# A nanobody against a helical site on a DNA alkylation repair protein

A glutamate stood out on the helical surface of the target, a DNA alkylation repair protein from an Acidobacteriota bacterium. It lay beside a patch of valine, leucine and alanine, within reach of all three complementarity-determining regions (CDRs) of the starting design, a 112-residue nanobody. All structures and binding effects described here were computed, and none was measured.

Target sequence: MCFNLFDRTPHAWAKVTQWSSSKDEFVKRTAFALLWSLSVHDKRAGNEPFVQGLVLVERADDDERNFVKKAVNMALRAIGKRNRALNTAAVSVARRLAGSRNATARWVGKDALRETVGRSEETIKRPLTLSAMCCPSQTAPPTP

Starting nanobody: EVQLVESGGGLVQAGGSLRLSCVASGITIDLDYMAWYRQPPGNERDWVATILYDVTLYADSVKGRFTVSRDNAKNTLYLQMNSLEPEDTATYYCWDLRNQIWGQGTLVTVSS

This is the structural model for those sequences.
């Protein structure tokens, strides 16, 4: 689900926003797959569009359809892997989701926290706050 | 309807400081996702800073000089601007990311 590099880059971000509210499961899943792809591959984008991406993740946090919730979770994790600032923002979002009354939101948040904390050294520099906040008092394995 | 009104702009000498305010009004006010943008004369609107829950993010050009904060009791977002440079001259806008609403803007002019 890659956008056309030549003349569609601005349209890719518009499509993320447009499709993220779709009632069609696979269209909505595609929105978050595209957000994931931009998070991984767009090396030149600053932080601002990905902060907007976190808004979209939160709006979709209660969608229990399998392809959607997995794509939402993947996008959240990918945004958190871009750099230290986006990692801090993504962790903040994930923590709020993990405390949600909604079971799907809780899974999305808890699964993202498990990977974001456990894998931050592999993909980004470890911030002091991440270490201090995610200490071993969290003994149960975070699985979906 | 949510409305955003910026204030605090004006003329300031290089090296000076200003504090901008953005007052939100309306039925449903949520300051959890707010941002500041600026539009220099003749240029596109540039991102300045975002506040997302307890997290603040800054454009590299303002990091260390600008601080975003909020007062939820007053429904007000603030931008404290220190060590101002002529390149900071712009109309400053607050932006509500969730409701997708712009304020009207407040002009900041930094003279050398």
């Amino acid at each position: 689900m890659c956008f056309n590099l030549f003349d569609r880059t601005p349209h890719a971000w518009a499509k993320v926003t447009q499709w993220s509210s779709s009632k069609d499961e696979f269209v909505k899943r595609t929105a978050f797959a595209l957000l994931w792809s931009l998070s991984v591959h767009d090396k030149r984008a600053g932080n601002e569009p990905f902060v907007q991406g976190l808004v979209l993740v939160e709006r979709a946090d209660d969608d229990e359809r399998n392809f959607v919730k997995k794509a939402v979770n993947m996008a959240l994790r990918a945004i958190g892997k871009r750099n230290r600032a986006l990692n801090t923002a993504a962790v903040s979002v994930a923590r709020r989701l993990a405390g949600s009354r909604n079971a799907t939101a809780r899974w999305v948040g808890k699964d993202a926290l498990r990977e974001t904390v456990g894998r931050s050294e592999e993909t980004i520099k470890r911030p002091l706050t991440l270490s201090a906040m995610c200490c071993p008092s969290q003994t149960a394995p975070p699985t979906p | 309807e949510v409305q955003l009104v910026e204030s605090g702009g004006g003329l300031v000498q290089a090296g000076g400081s200003l504090r901008l305010s953005c007052v939100a009004s309306g039925i449903t006010i949520d300051l959890d996702y707010m941002a500041w943008y600026r539009q220099p004369p003749g240029n596109e609107r540039d991102w300045v800073a975002t506040i997302l829950y307890d997290v603040t993010l800054y454009a590299d050009s303002v990091k260390g000089r600008f601080t975003v904060s909020r007062d939820n009791a007053k429904n007000t977002l603030y931008l404290q601007m220190n060590s101002l440079e002529p390149e900071d001259t712009a109309t400053y806008y607050c932006w509500d990311l969730r409701n997708q609403i712009w304020g009207q803007g407040t002009l900041v002019t930094v003279s050398s």

Residues are numbered sequentially along each chain, not by an antibody scheme. The glutamate, target E58, initially formed hydrogen bonds with binder Y33 and Y53 and a salt bridge with binder R98. Binder L52, V55, L57 and L97 covered the nonpolar patch, while framework residues Y37 and W47 met target E48.

## CDR3 and CDR2 around target E58

The first variant carried R98→W in CDR3, where the arginine paired with target E58 and made a backbone hydrogen bond to target R59. With this substitution, the nanobody was predicted to bind more loosely, and the start remained the working design. The tryptophan kept the backbone bond and lay against target V55, E58 and R59, and binder D54 gained a hydrogen bond to target S92. However, the salt bridge disappeared and binder Y53 lost its hold on E58, which probably outweighed those gains.

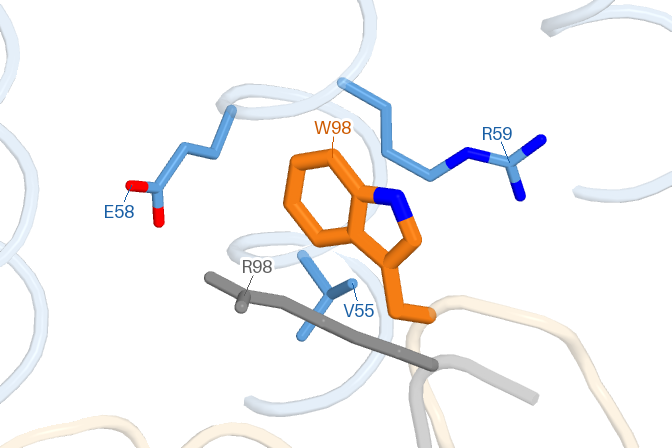
R98→W is shown with the old side chain in gray, the new one in orange, and target V55, E58 and R59 in blue. The close-ups each come from a single predicted structure, whose polar contacts are dashed; the text goes by what most predictions agree on, which may be fewer bonds.

In CDR2, L52→K replaced a leucine that rested on target L54 and V93. The prediction placed it far below the working design. No reliable bound arrangement emerged, so the contacts were unknown, but burying a charge among nonpolar side chains was a plausible cause.

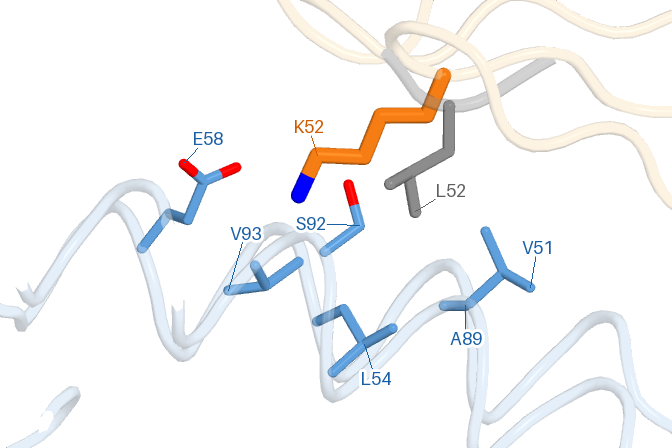
L52→K is overlaid on the earlier design's pose, near target V51, L54, A89 and V93.

Y53→H altered the next CDR2 residue, which hydrogen-bonded to target E58 and lay against both E58 and R96. Predicted binding went up, and the variant became the working design. Histidine kept the packing and hydrogen-bonded to both target residues, suggesting that its compact ring, with two nitrogens, suited this oppositely charged pair. Binder D54 also gained a bond to target S92, while binder R98 lost its salt bridge.

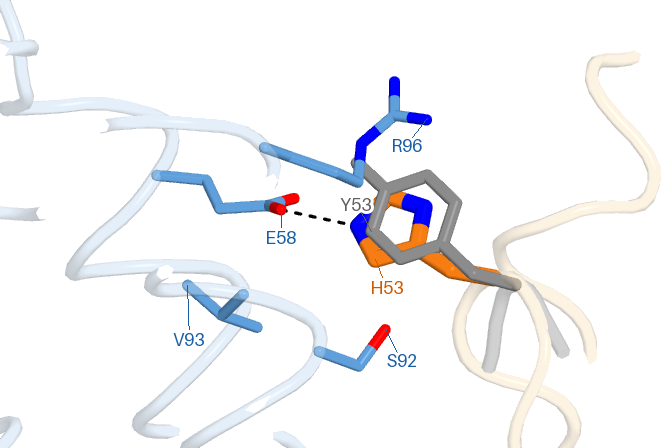
Y53→H is shown with target E58, S92, V93 and R96.

H53→Q then exchanged that bridge between target E58 and R96 for a flexible amide. It was predicted to be a large setback, and histidine stayed. Glutamine held only R96, while binder Y33 stopped packing against target E58 and binder L52 lost target V93. Because tyrosine and histidine had both reached E58, a ring able to bond to it appeared important here.

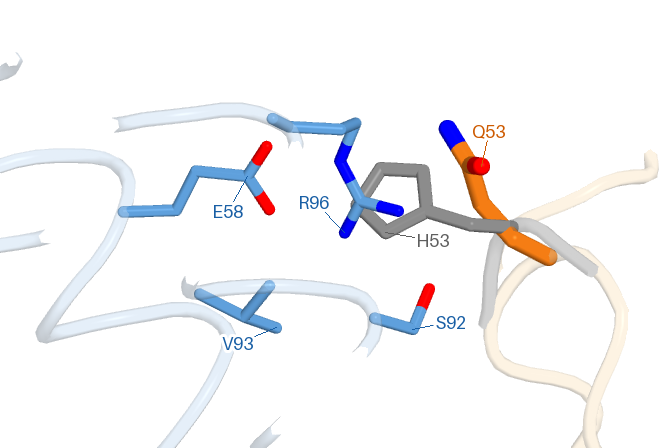
H53→Q is shown with target E58, S92, V93 and R96.

## CDR3 and CDR1 along the helix bearing target V55

L97→M changed a CDR3 leucine that touched target V55. Engineered into the working design, it left modelled binding about the same and was not kept. Methionine spread across target V51, Q52 and V55, but binder L52 lost contact with target V93, so the gain and loss may have cancelled.

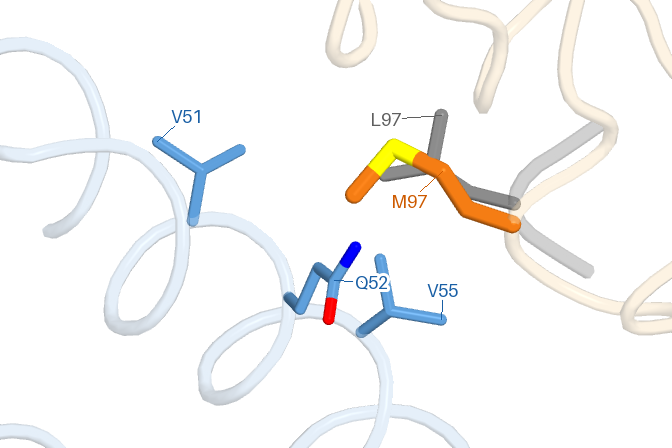
L97→M is shown with target V51, Q52 and V55.

L97→I replaced the same leucine, still resting on target V55, with its isomer. Introducing it gave looser predicted binding. Isoleucine also touched V55, so the contacts did not explain the difference. Branching next to the backbone, which leucine and methionine lack, may have fitted the loop less well.

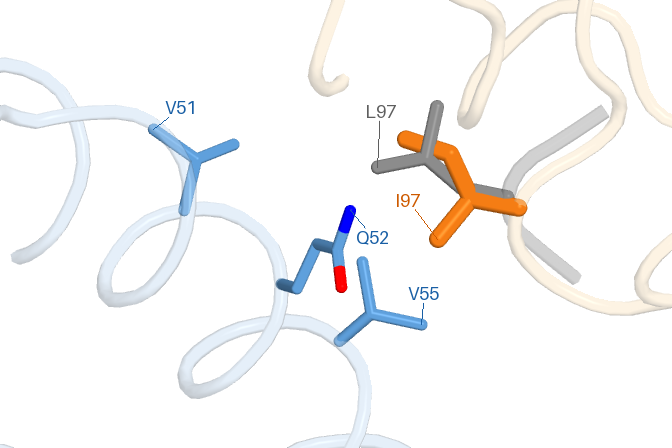
L97→I is shown with target V51, Q52 and V55.

R98→E reversed the charge of a CDR3 residue whose remaining contact was its backbone bond to target R59. Once it was made, the nanobody was expected to bind far more loosely. The backbone bond survived, although binder L52 again lost target V93. An acidic side chain was probably unwelcome so near target E58, despite the adjacent R59.

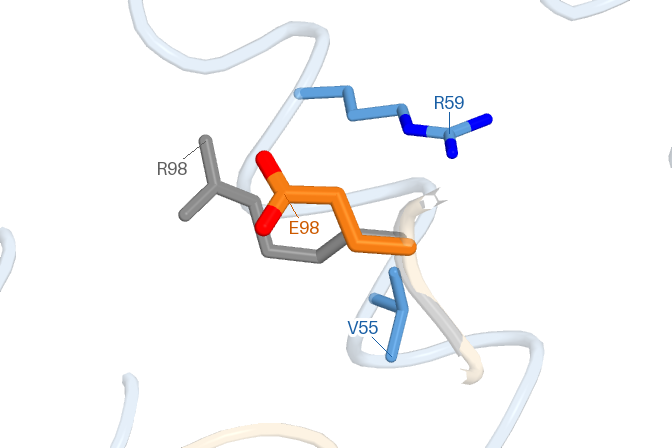
R98→E is shown with target V55 and R59.

The next variant combined Y33→R in CDR1 with Q100→R in CDR3. The tyrosine had packed against and hydrogen-bonded to target E58, whereas the glutamine only grazed target T17. The prediction placed the pair above the working design, and both were carried forward. R33 formed a salt bridge with E58 and lay against target V55, R100 settled onto T17, and binder L97 gained contact with target V51. Restoring a positive partner for E58 was a plausible benefit, but neither substitution was tested alone.

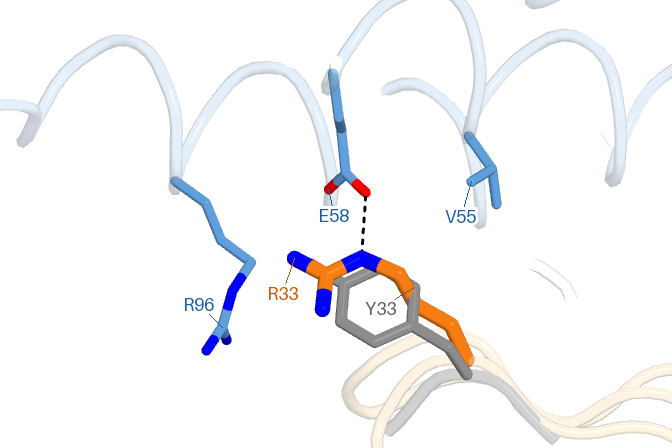
Y33→R is shown with target V55, E58 and R96.

## CDR2 against the helix bearing target S92

V55→R changed the binder's own V55, a CDR2 residue seated on target T88 and A89. Computed binding went down sharply, and valine was retained. The variant could not be placed on the target with confidence. A long, charged side chain probably had little room where valine had fitted close to the helix.

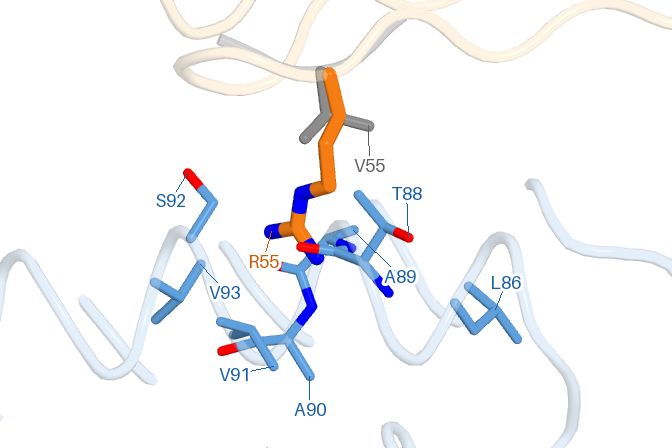
Binder V55→R is overlaid on the earlier design's pose, near target T88, A89, S92 and V93.

D54→G removed the CDR2 side chain that hydrogen-bonded to target S92. This was predicted to be a major setback. Glycine made no consistent target contact, and the effects spread: binder R33 lost target V55, and binder L97 lost target V51 and Q52. Beyond the missing bond, added backbone flexibility may have unsettled the way the nanobody sat.

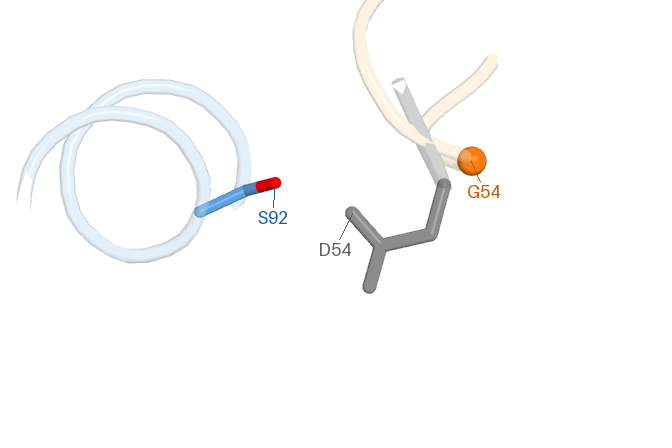
D54→G is shown with target S92.

D54→S and V55→I together altered the binder's contacts with target S92 and with T88 and A89, respectively. Built into the working design, they greatly loosened modelled binding. Serine only brushed S92, and although isoleucine kept the valine's contacts, binder L52 lost target V93. The lost hydrogen bond and the added bulk could both have contributed.

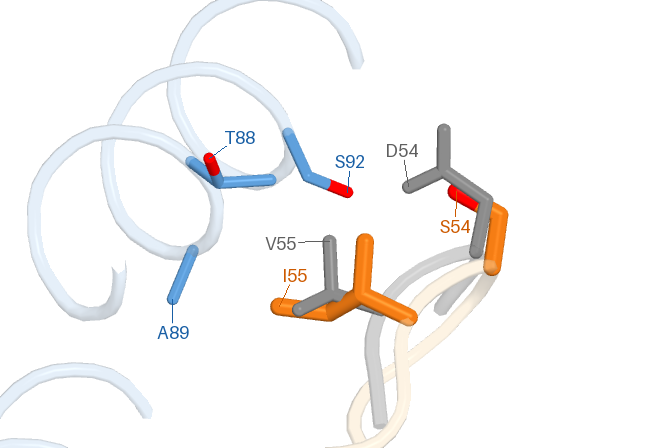
Binder D54→S and V55→I are shown with target T88, A89 and S92.

D54→S was then made alone, again replacing the aspartate bonded to target S92. Introducing it gave looser predicted binding, though the drop was smaller than for the pair. Serine scarcely reached S92, and binder L97 lost target V51. The comparison suggested that serine was too short to keep the bond and that isoleucine had added a cost of its own.

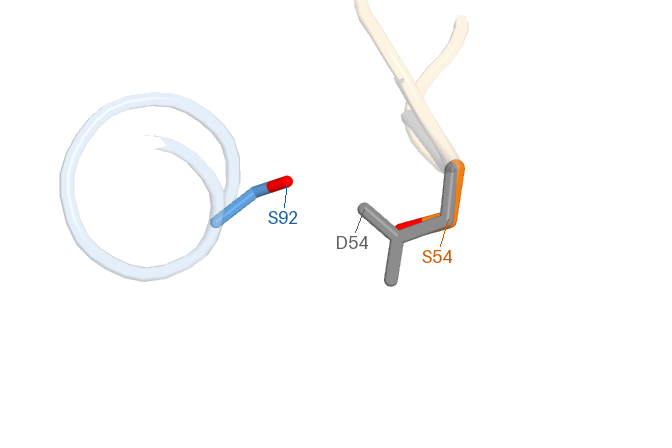
D54→S is shown with target S92.

## CDR2 and CDR3 across the nonpolar patch and its rim

D54→W was paired with L97→F, replacing the aspartate at target S92 and a leucine that by now touched target V51, Q52 and V55. With both in place, the nanobody was predicted to bind far more loosely, and neither was kept. W54 lay against S92 without a hydrogen bond, while F97 lost V51 and gained a backbone bond to target R59. Binder W47 and L57 picked up target N47 and A89, but binder R33 and L52 lost target V55 and V51, and binder R100 approached the like-charged R59. The two bulky rings may have shifted the interface, although their effects could not be separated.

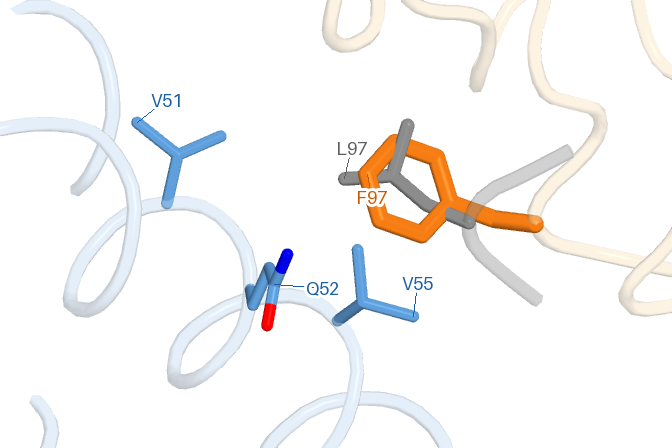
L97→F is shown with target V51, Q52 and V55.

R98→W was tried again, now in a design where the arginine sat near the positive charge of target R59 and had no salt bridge. The prediction placed it above the working design, and it was adopted. Tryptophan lay against target E58 and R59 and made a backbone bond to R59. In the starting design this substitution had cost E58 its salt bridge. With binder R33 now supplying one, it probably relieved repulsion and added packing, without bringing a negative charge near E58 as glutamate had.

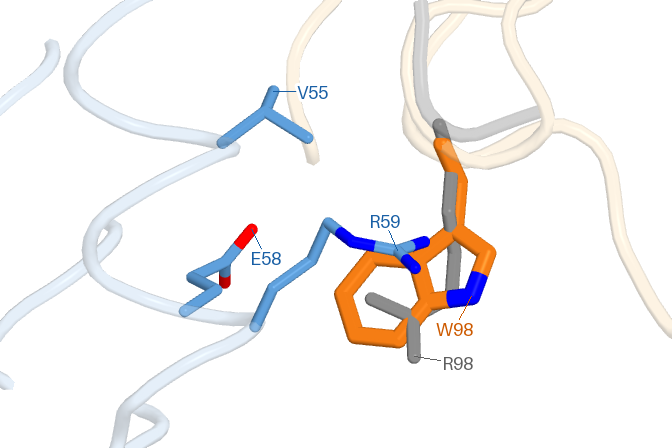
R98→W is shown with target V55, E58 and R59.

L57→E in CDR2 and L97→F in CDR3 replaced two leucines, the former on target V51 and A85 and the latter on target V51, Q52 and V55. Predicted binding went down steeply, and no dependable model of the complex resulted. A carboxylate on the nonpolar patch was a likely liability, but the phenylalanine may also have contributed.

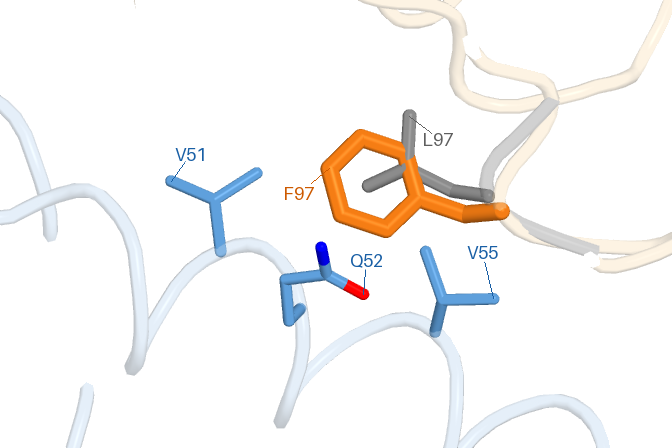
L97→F is overlaid on the earlier design's pose, near target V51, Q52 and V55.

L52→P and L57→Y changed two CDR2 leucines, which between them covered target V51, L54, A85 and V93. The pair was predicted to be a severe setback and was not kept. Its position on the target was uncertain. Proline may have distorted the loop, or tyrosine may have crowded the patch, but neither was tested separately.

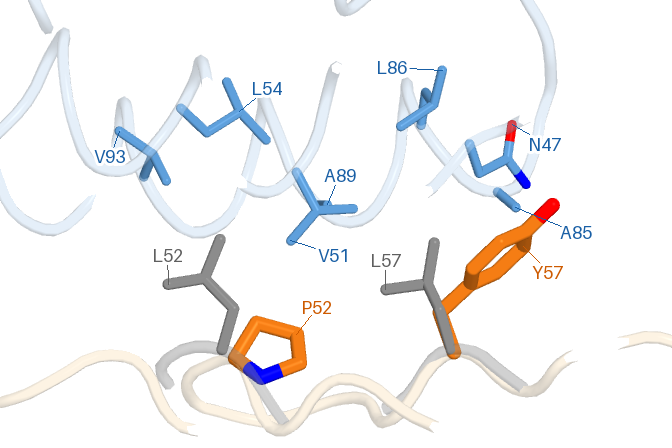
L52→P and L57→Y are overlaid on the earlier design's pose, near target V51, L54, A85 and V93.

## The whole interface

The best design carried Y33→R, Y53→H, R98→W and Q100→R. It was predicted to bind far better than the start, and its interface was modelled with confidence. In that complex, binder D32 also formed a salt bridge with target R96, binder T50 touched target V51, and binder R100 hydrogen-bonded to target Q52. Binder R33 lay near the like-charged target R96, a possible remaining cost.

Final nanobody: EVQLVESGGGLVQAGGSLRLSCVASGITIDLDRMAWYRQPPGNERDWVATILHDVTLYADSVKGRFTVSRDNAKNTLYLQMNSLEPEDTATYYCWDLWNRIWGQGTLVTVSS

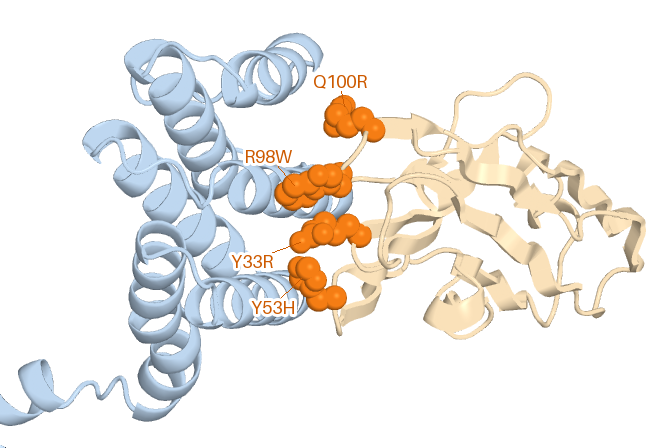
The final complex is shown with the target in pale blue, the binder in pale orange, and side chains that differ from the start as orange spheres.

Around target E58, the predictions favored a positive partner, supplied by binder R33, and a histidine at binder position 53 bridging to target R96. With that salt bridge in place, they favored tryptophan at position 98 against target E58 and R59. Binder R100 reached target T17 and Q52, though its separate value was unknown. Framework Y37 and W47 held target E48 and were never varied.

On the nonpolar patch, the predictions favored aliphatic binder side chains: leucine at 52 and 57, valine at 55, and leucine or methionine at 97. At its edge they preferred aspartate at 54, hydrogen-bonded to target S92. They argued against charges or added bulk on the patch, isoleucine at 97, glutamine at 53, glutamate at 98, and replacing D54 with a residue that lost the bond to S92.